Student: The target is an acetyltransferase from Amycolatopsis, possibly a single domain of it. The site takes in a largely nonpolar helix, part of another helix and nearby loops.

Target sequence: MRTKSWGRALISLTSLVTAAGPYRADWNETHVKNPAWPPHAKFHNGQTMSLGLALGVTSLWQLWRAPSSREGLDAGAALASLYWLTQISALAYPGSKAVDPPGTAKFPQAAIAFPALAVTALGYVLERRRLTRG

Starting minibinder, 92 residues: GLSIYQRTAIAAILIANGINDDLDESEEAVAAAGGDDAEEKMEDREATKRFVTAIAALVVRGAAYLEEYDDNATPVKEQRLILNRHYGLPPP

Backbone model:
Amino acid sequence: MRTKSWGRALISLTSLVTAAGPYRADWNETHVKNPAWPPHAKFHNGQTMSLGLALGVTSLWQLWRAPSSREGLDAGAALASLYWLTQISALAYPGSKAVDPPGTAKFPQAAIAFPALAVTALGYVLERRRLTRG
Amino acid sequence: GLSIYQRTAIAAILIANGINDDLDESEEAVAAAGGDDAEEKMEDREATKRFVTAIAALVVRGAAYLEEYDDNATPVKEQRLILNRHYGLPPP
């Protein structure tokens, strides 16, 4: 019998990265504190950071509320995924670039976004196995 | 010492081993108990272990990419100077 909830732990890791990661990435002089950014762009950057926090916190709540349920798992996994899915979609918007000059990388955030989604998918599989066996 | 990226890669491998060990222990209990679908459960376990291994490899590759990206990046101080020149801003 499995004694650990690896699945919930893995999704929780993604949820924590989703909650805290945007602030670590953007609360600085190259993002929200950049004097060259238009004030309204800073407003939307703040919204993005707050959405990451809200998604991560709400995901953790759904994953850990008692009793454990498939509905809580589905919601928690979806909420942990949304920040990264919408980050990928941001590439499709007019004039959007993943980095500011002088950087030229096309999508360096992929090195976090794809592993975050993959870890969440693995966590979902493992937690589904735990829930159906017990 | 080890960079944050190297530590992340090591942690991914250790976590994957822990998950796979738990999967192995669970299947030993199922095999000892027997049952009509024991072979199917062993196949599902092996598929899950391959998935765990693939995810760990993806995390390791992502960490390696970010380490290389950061190694090639201009230091933060120089980046601020370059941004100031591009945007006409005074130094911080």

Tutor: Every structure and binding outcome we discuss is computed, not measured.

Student: Is the V52I/R80H design a poorer binder than the start?

Tutor: Yes, it is predicted to be poorer. It enlarges a nonpolar side chain in binder helix 2 and replaces an arginine in helix 3. Neither design has a reliable placement on the target, so contacts cannot explain the result.

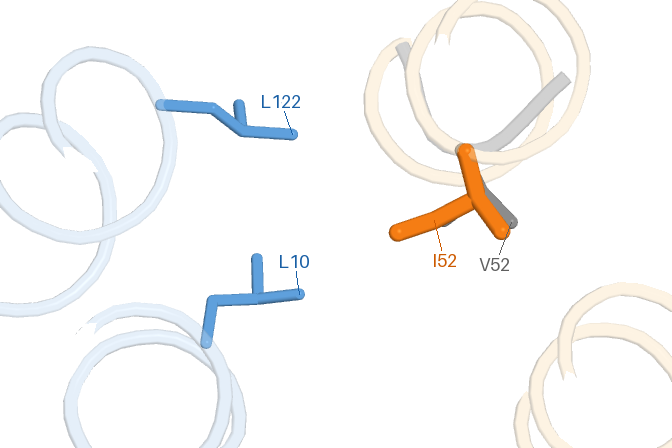
V52I near target L10 and L122, with the old side chain overlaid in gray, the new one in orange and target residues in blue. The close-ups each come from a single predicted structure, whose polar contacts are dashed; some don't hold up in repeat predictions, and the text doesn't count them.

Student: Assume Y69F is introduced. Is binding predicted to drop?

Tutor: Yes, it is. The helix 2 ring loses its hydroxyl, but with both poses uncertain, no partner can be assigned to it.

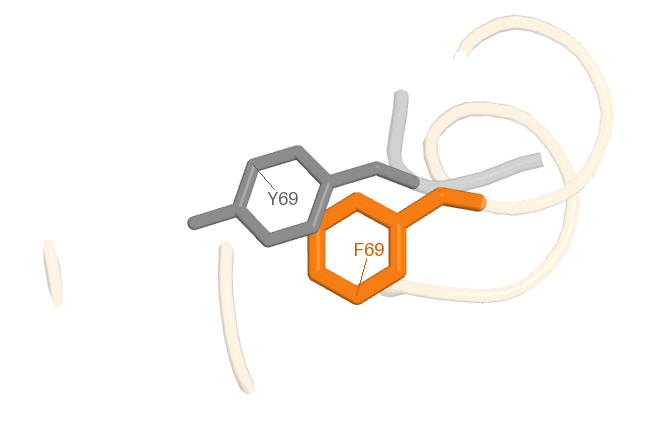
Y69F, with the old binder overlaid on the new pose and no target residue close enough to draw.

Student: Would L66T/Y69W bind less well than the start?

Tutor: Yes, less well in the prediction. Helix 2 trades a leucine for a small polar residue and gains a larger ring, and the binder still finds no definite position.

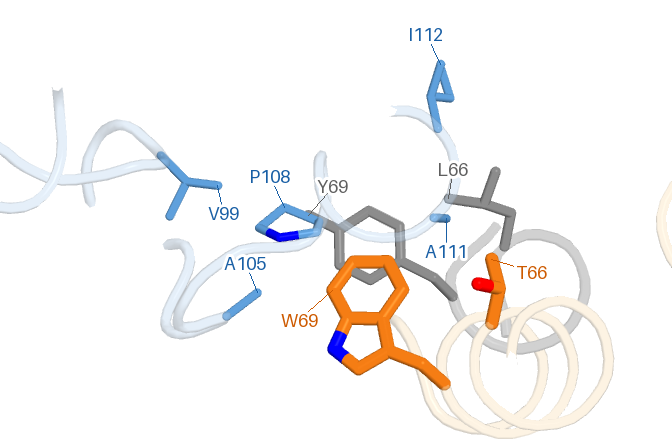
L66T/Y69W with target V99, A105, P108, A111 and I112.

Student: After the I19M mutation, does binding go down?

Tutor: Yes, computed binding goes down. Flexible methionine replaces branched isoleucine in helix 1, with no dependable interface before or after to show why that matters.

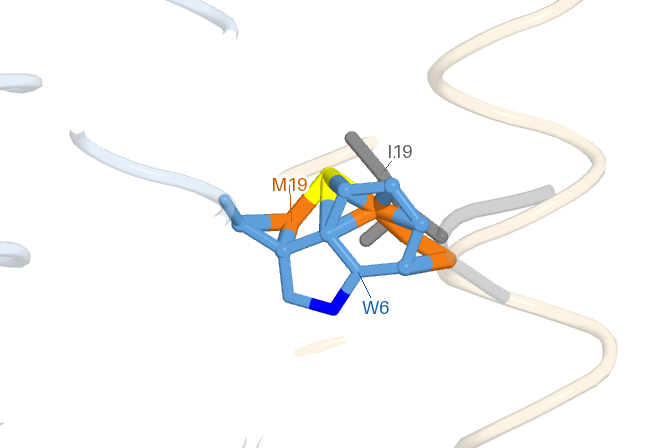
I19M beside target W6, with the old binder overlaid on the new pose.

Student: Does L23D/L66F damage binding?

Tutor: It does; predicted binding suffers. Helix 1 gains a negative charge and helix 2 an aromatic ring. The docking remains uncertain, and their effects cannot be separated.

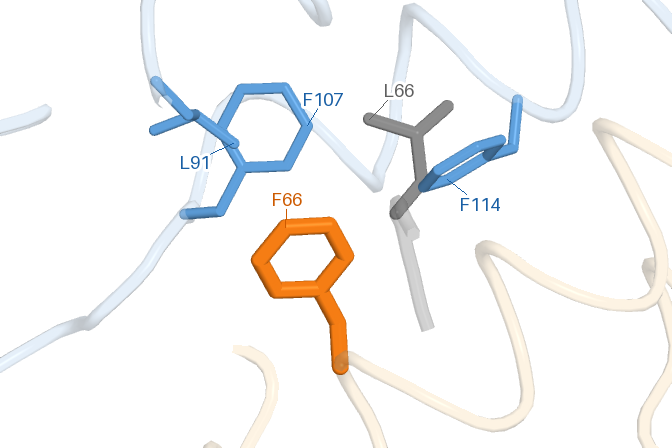
L66F with target L91, F107 and F114, the old binder overlaid on the new pose.

Student: Would a T48Y design lose grip on the target?

Tutor: Yes, its grip is expected to loosen. A small helix 2 side chain becomes a bulky aromatic one, again without trustworthy contacts to interpret. The start remains the current lead.

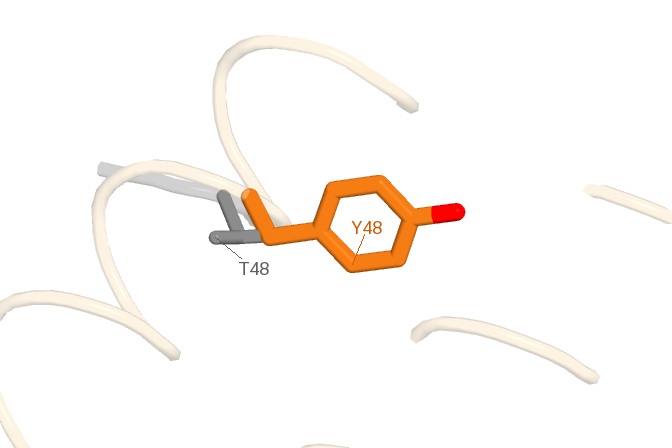
T48Y, with the old binder overlaid and no target residue near enough to show.

Student: Is S26E/L83Y a poorer binder than the current lead?

Tutor: No, it is predicted to be a far better binder, and it takes a well-defined pose. In binder helix 1, E26 forms salt bridges with target R129 and R133, which short, neutral serine cannot do. In helix 3, Y83 rests against target A36, W37 and D100, where a broad ring with a polar tip plausibly suits the mixed loop surface. Either mutation or both could drive the gain, and both carry forward.

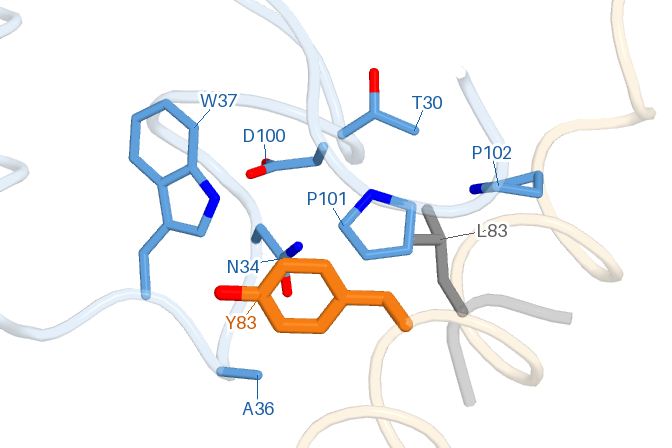
L83Y among target T30, N34, A36, W37, D100, P101 and P102.

Student: Assume L23Y/V59F is added. Is binding predicted to drop?

Tutor: Yes, steeply. In the current lead, L23 in helix 1 just grazes target R129, while V59 in helix 2 brushes target P115 and V119. With both enlarged, the defined pose disappears. Light contact may not mean there is room for a ring, though either mutation could be responsible.

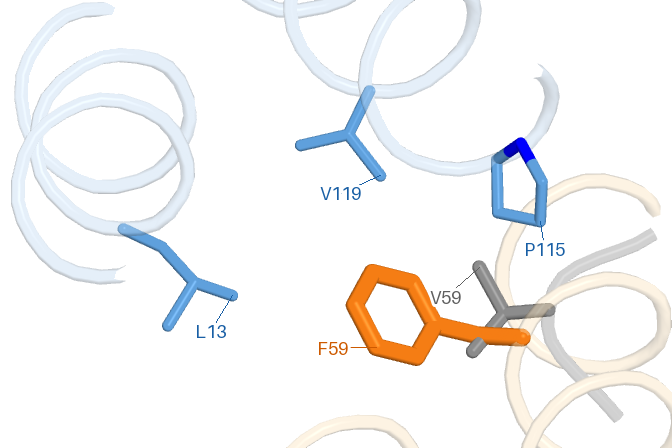
V59F with target L13, P115 and V119.

Student: Would V76N bind less well than the current lead?

Tutor: Yes, far less well, by prediction. V76 in binder helix 3 sits against target T30, whereas asparagine holds no stable contact. Binder T74 and Q79 also lose target P102, and Q79 loses T30. Binder Y83 gains contact with T30 and a hydrogen bond to target D100, and binder H86 reaches P102, but these do not compensate. The nonpolar valine probably helps seat this helix on the loops.

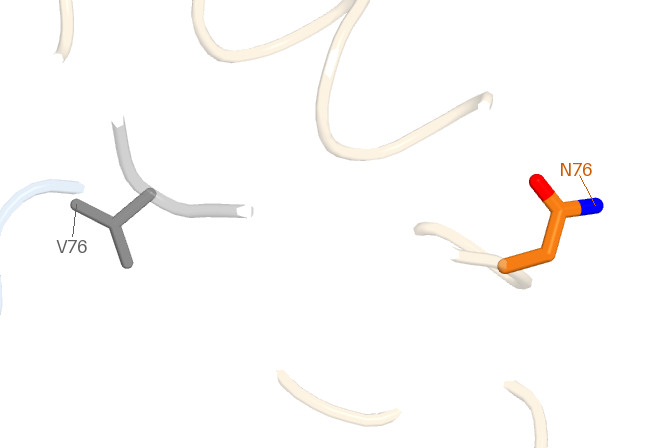
V76N, with the old binder overlaid on the new pose and no target residue within drawing range.

Student: After the Y83I mutation, does binding go down?

Tutor: Yes, modelled binding falls sharply. Tyrosine touches target A36, W37 and D100, but isoleucine finds no lasting partner. Elsewhere, binder E26 loses its salt bridge to target R129, binder F51 leaves target A121, and binder Y87 leaves target P101. This single change suggests that the tyrosine steadies much of the interface.

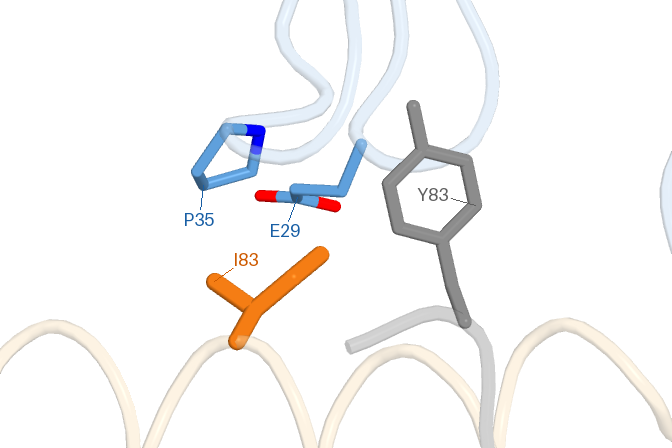
Y83I with target E29 and P35, the old binder overlaid on the new pose.

Student: Does L66R/Y83F damage binding?

Tutor: It does; predicted binding suffers badly, and no reliable pose remains. Binder L66 in helix 2 normally lies against target A111 and I112, a nonpolar patch unlikely to welcome a charge. Phenylalanine keeps the ring at binder position 83 but removes the hydroxyl. Either change could hurt, so this does not prove the hydroxyl essential.

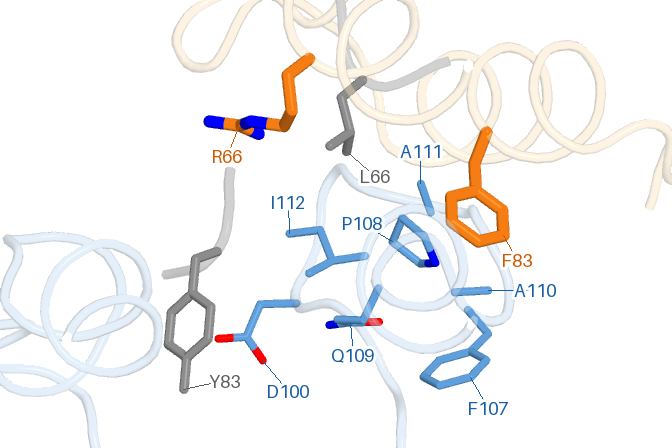
L66R/Y83F laid onto the earlier pose, with target residues including D100, P108, A111 and I112.

Student: Would an R45I/R80L design lose grip?

Tutor: No, its grip is expected to tighten. R45 in binder helix 2 sits near target R129 and R133, all positively charged. Isoleucine only skims R129, so any benefit there probably comes from relieving repulsion. In helix 3, R80 has a salt bridge to target E29 and contact with P35, while leucine instead nestles against target E29 and T30. Binder F51 gains target V125, although binder Q79 loses T30 and Y83 loses W37. Neither mutation earns separate credit, and both join the current lead.

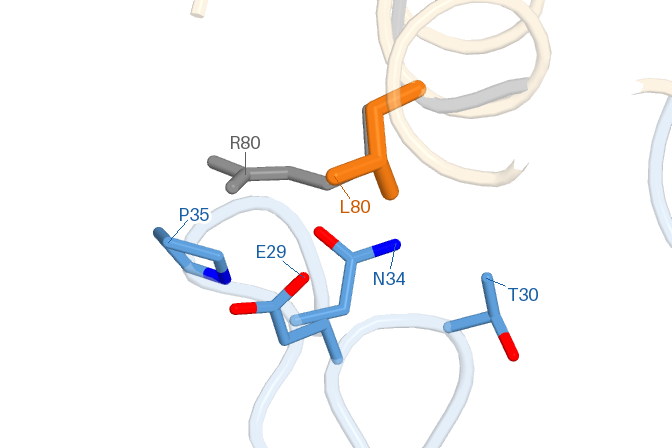
R80L with target E29, T30, N34 and P35.

Student: On this background, is I19M a poorer binder than the current lead?

Tutor: Yes, it is predicted to be poorer here too. Binder I19 touches target W6 and L126. Methionine keeps W6 but exchanges L126 for L10, while binder E26 loses its packing against target R133 and binder F51 loses target V125. A branched side chain may be better at spanning the two target helices.

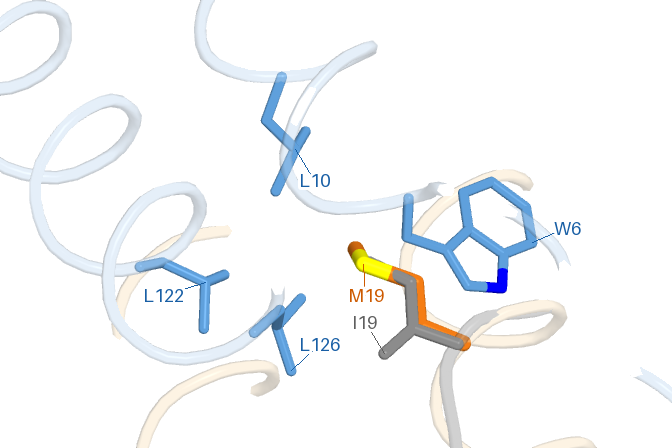
I19M with target W6, L10, L122 and L126.

Student: Assume I55T is introduced. Is binding predicted to drop?

Tutor: No, it is predicted to rise. Threonine in binder helix 2 keeps isoleucine's contacts with target A118, V119 and L122, and binder L58 now reaches target F114. Those partners are nonpolar, so size is a likelier explanation than the new hydroxyl: a smaller residue may let the helices settle together. I55T carries forward.

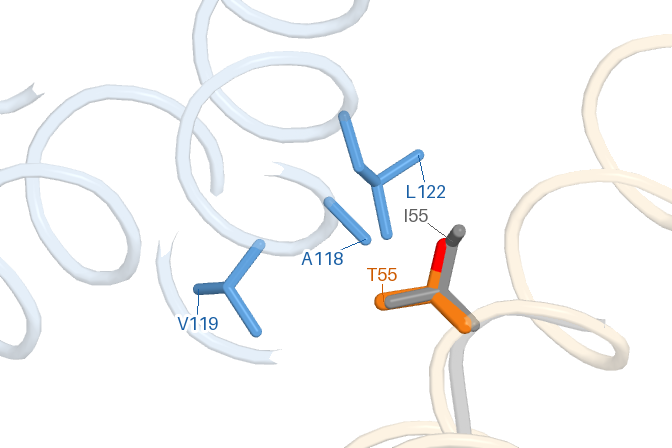
I55T against target A118, V119 and L122.

Student: Would I19V/D22S bind less well than the current lead?

Tutor: No, about as well, according to the prediction. In binder helix 1, valine retains target W6 and L126, and serine hydrogen-bonds to W6 as aspartate does. The smaller pair seems to do the same jobs, and the current lead keeps I19 and D22.

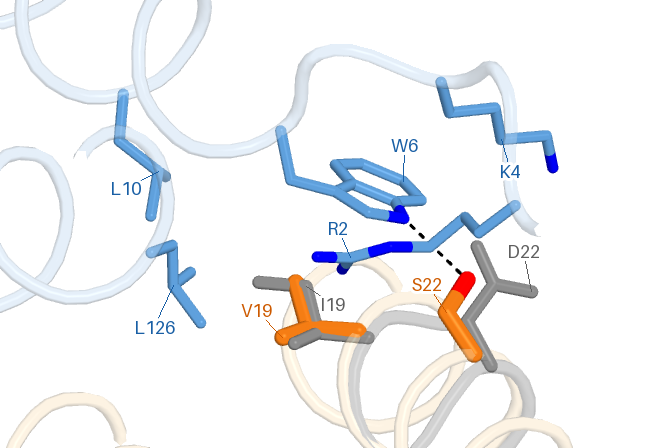
I19V/D22S with target R2, K4, W6, L10 and L126.

Student: After the T55Y mutation, does binding go down?

Tutor: Yes, computed binding goes down. Tyrosine keeps threonine's contacts with target V119 and L122 but loses A118. With threonine ahead of both isoleucine and tyrosine, this binder position appears to prefer a compact side chain.

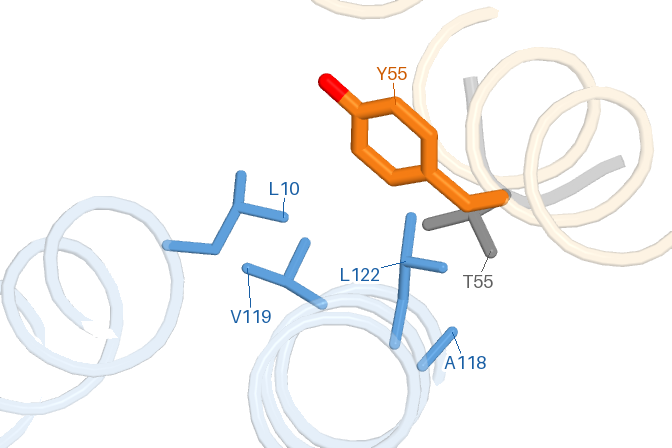
T55Y with target L10, A118, V119 and L122.

Student: Which design is best overall?

Tutor: The one carrying S26E/R45I/I55T/R80L/L83Y. It has a confidently modelled interface and is predicted to bind far better than the start.

Its sequence: GLSIYQRTAIAAILIANGINDDLDEEEEAVAAAGGDDAEEKMEDIEATKRFVTATAALVVRGAAYLEEYDDNATPVKEQLLIYNRHYGLPPP

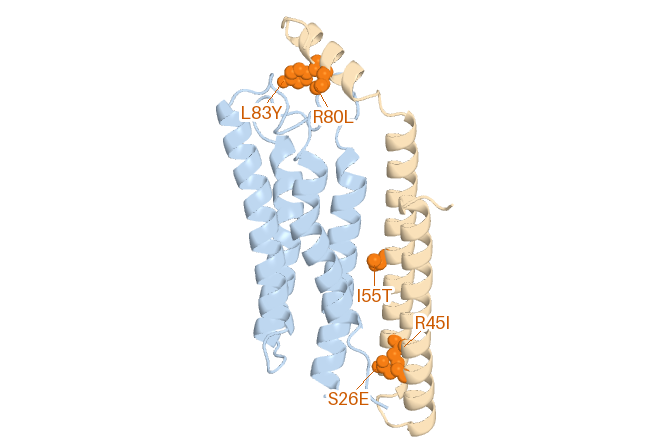
The final complex, with the target in pale blue, the binder in pale orange and side chains that differ from the start as orange spheres.

Student: What does this target want from a binder?

Tutor: Near target R129 and R133, the predictions favor negative charge. Binder E26 pairs with both arginines and D44 with R129, while position 45 is neutral. At target W6, they favor a branched nonpolar residue at binder position 19, alongside a hydrogen-bonding one at 22.

Along the target helix from P108 to V125, the favored binder presents a mostly nonpolar face of F51, V52, L58, Y65, L66 and Y69, with compact threonine at 55. Against the target loops, the clearest preferences are binder V76 and Y83, accompanied by L80.

The predictions argue against methionine at binder position 19, a large ring at 55, asparagine at 76 and isoleucine at 83. They also disfavor L23Y/V59F and L66R/Y83F, though only as pairs.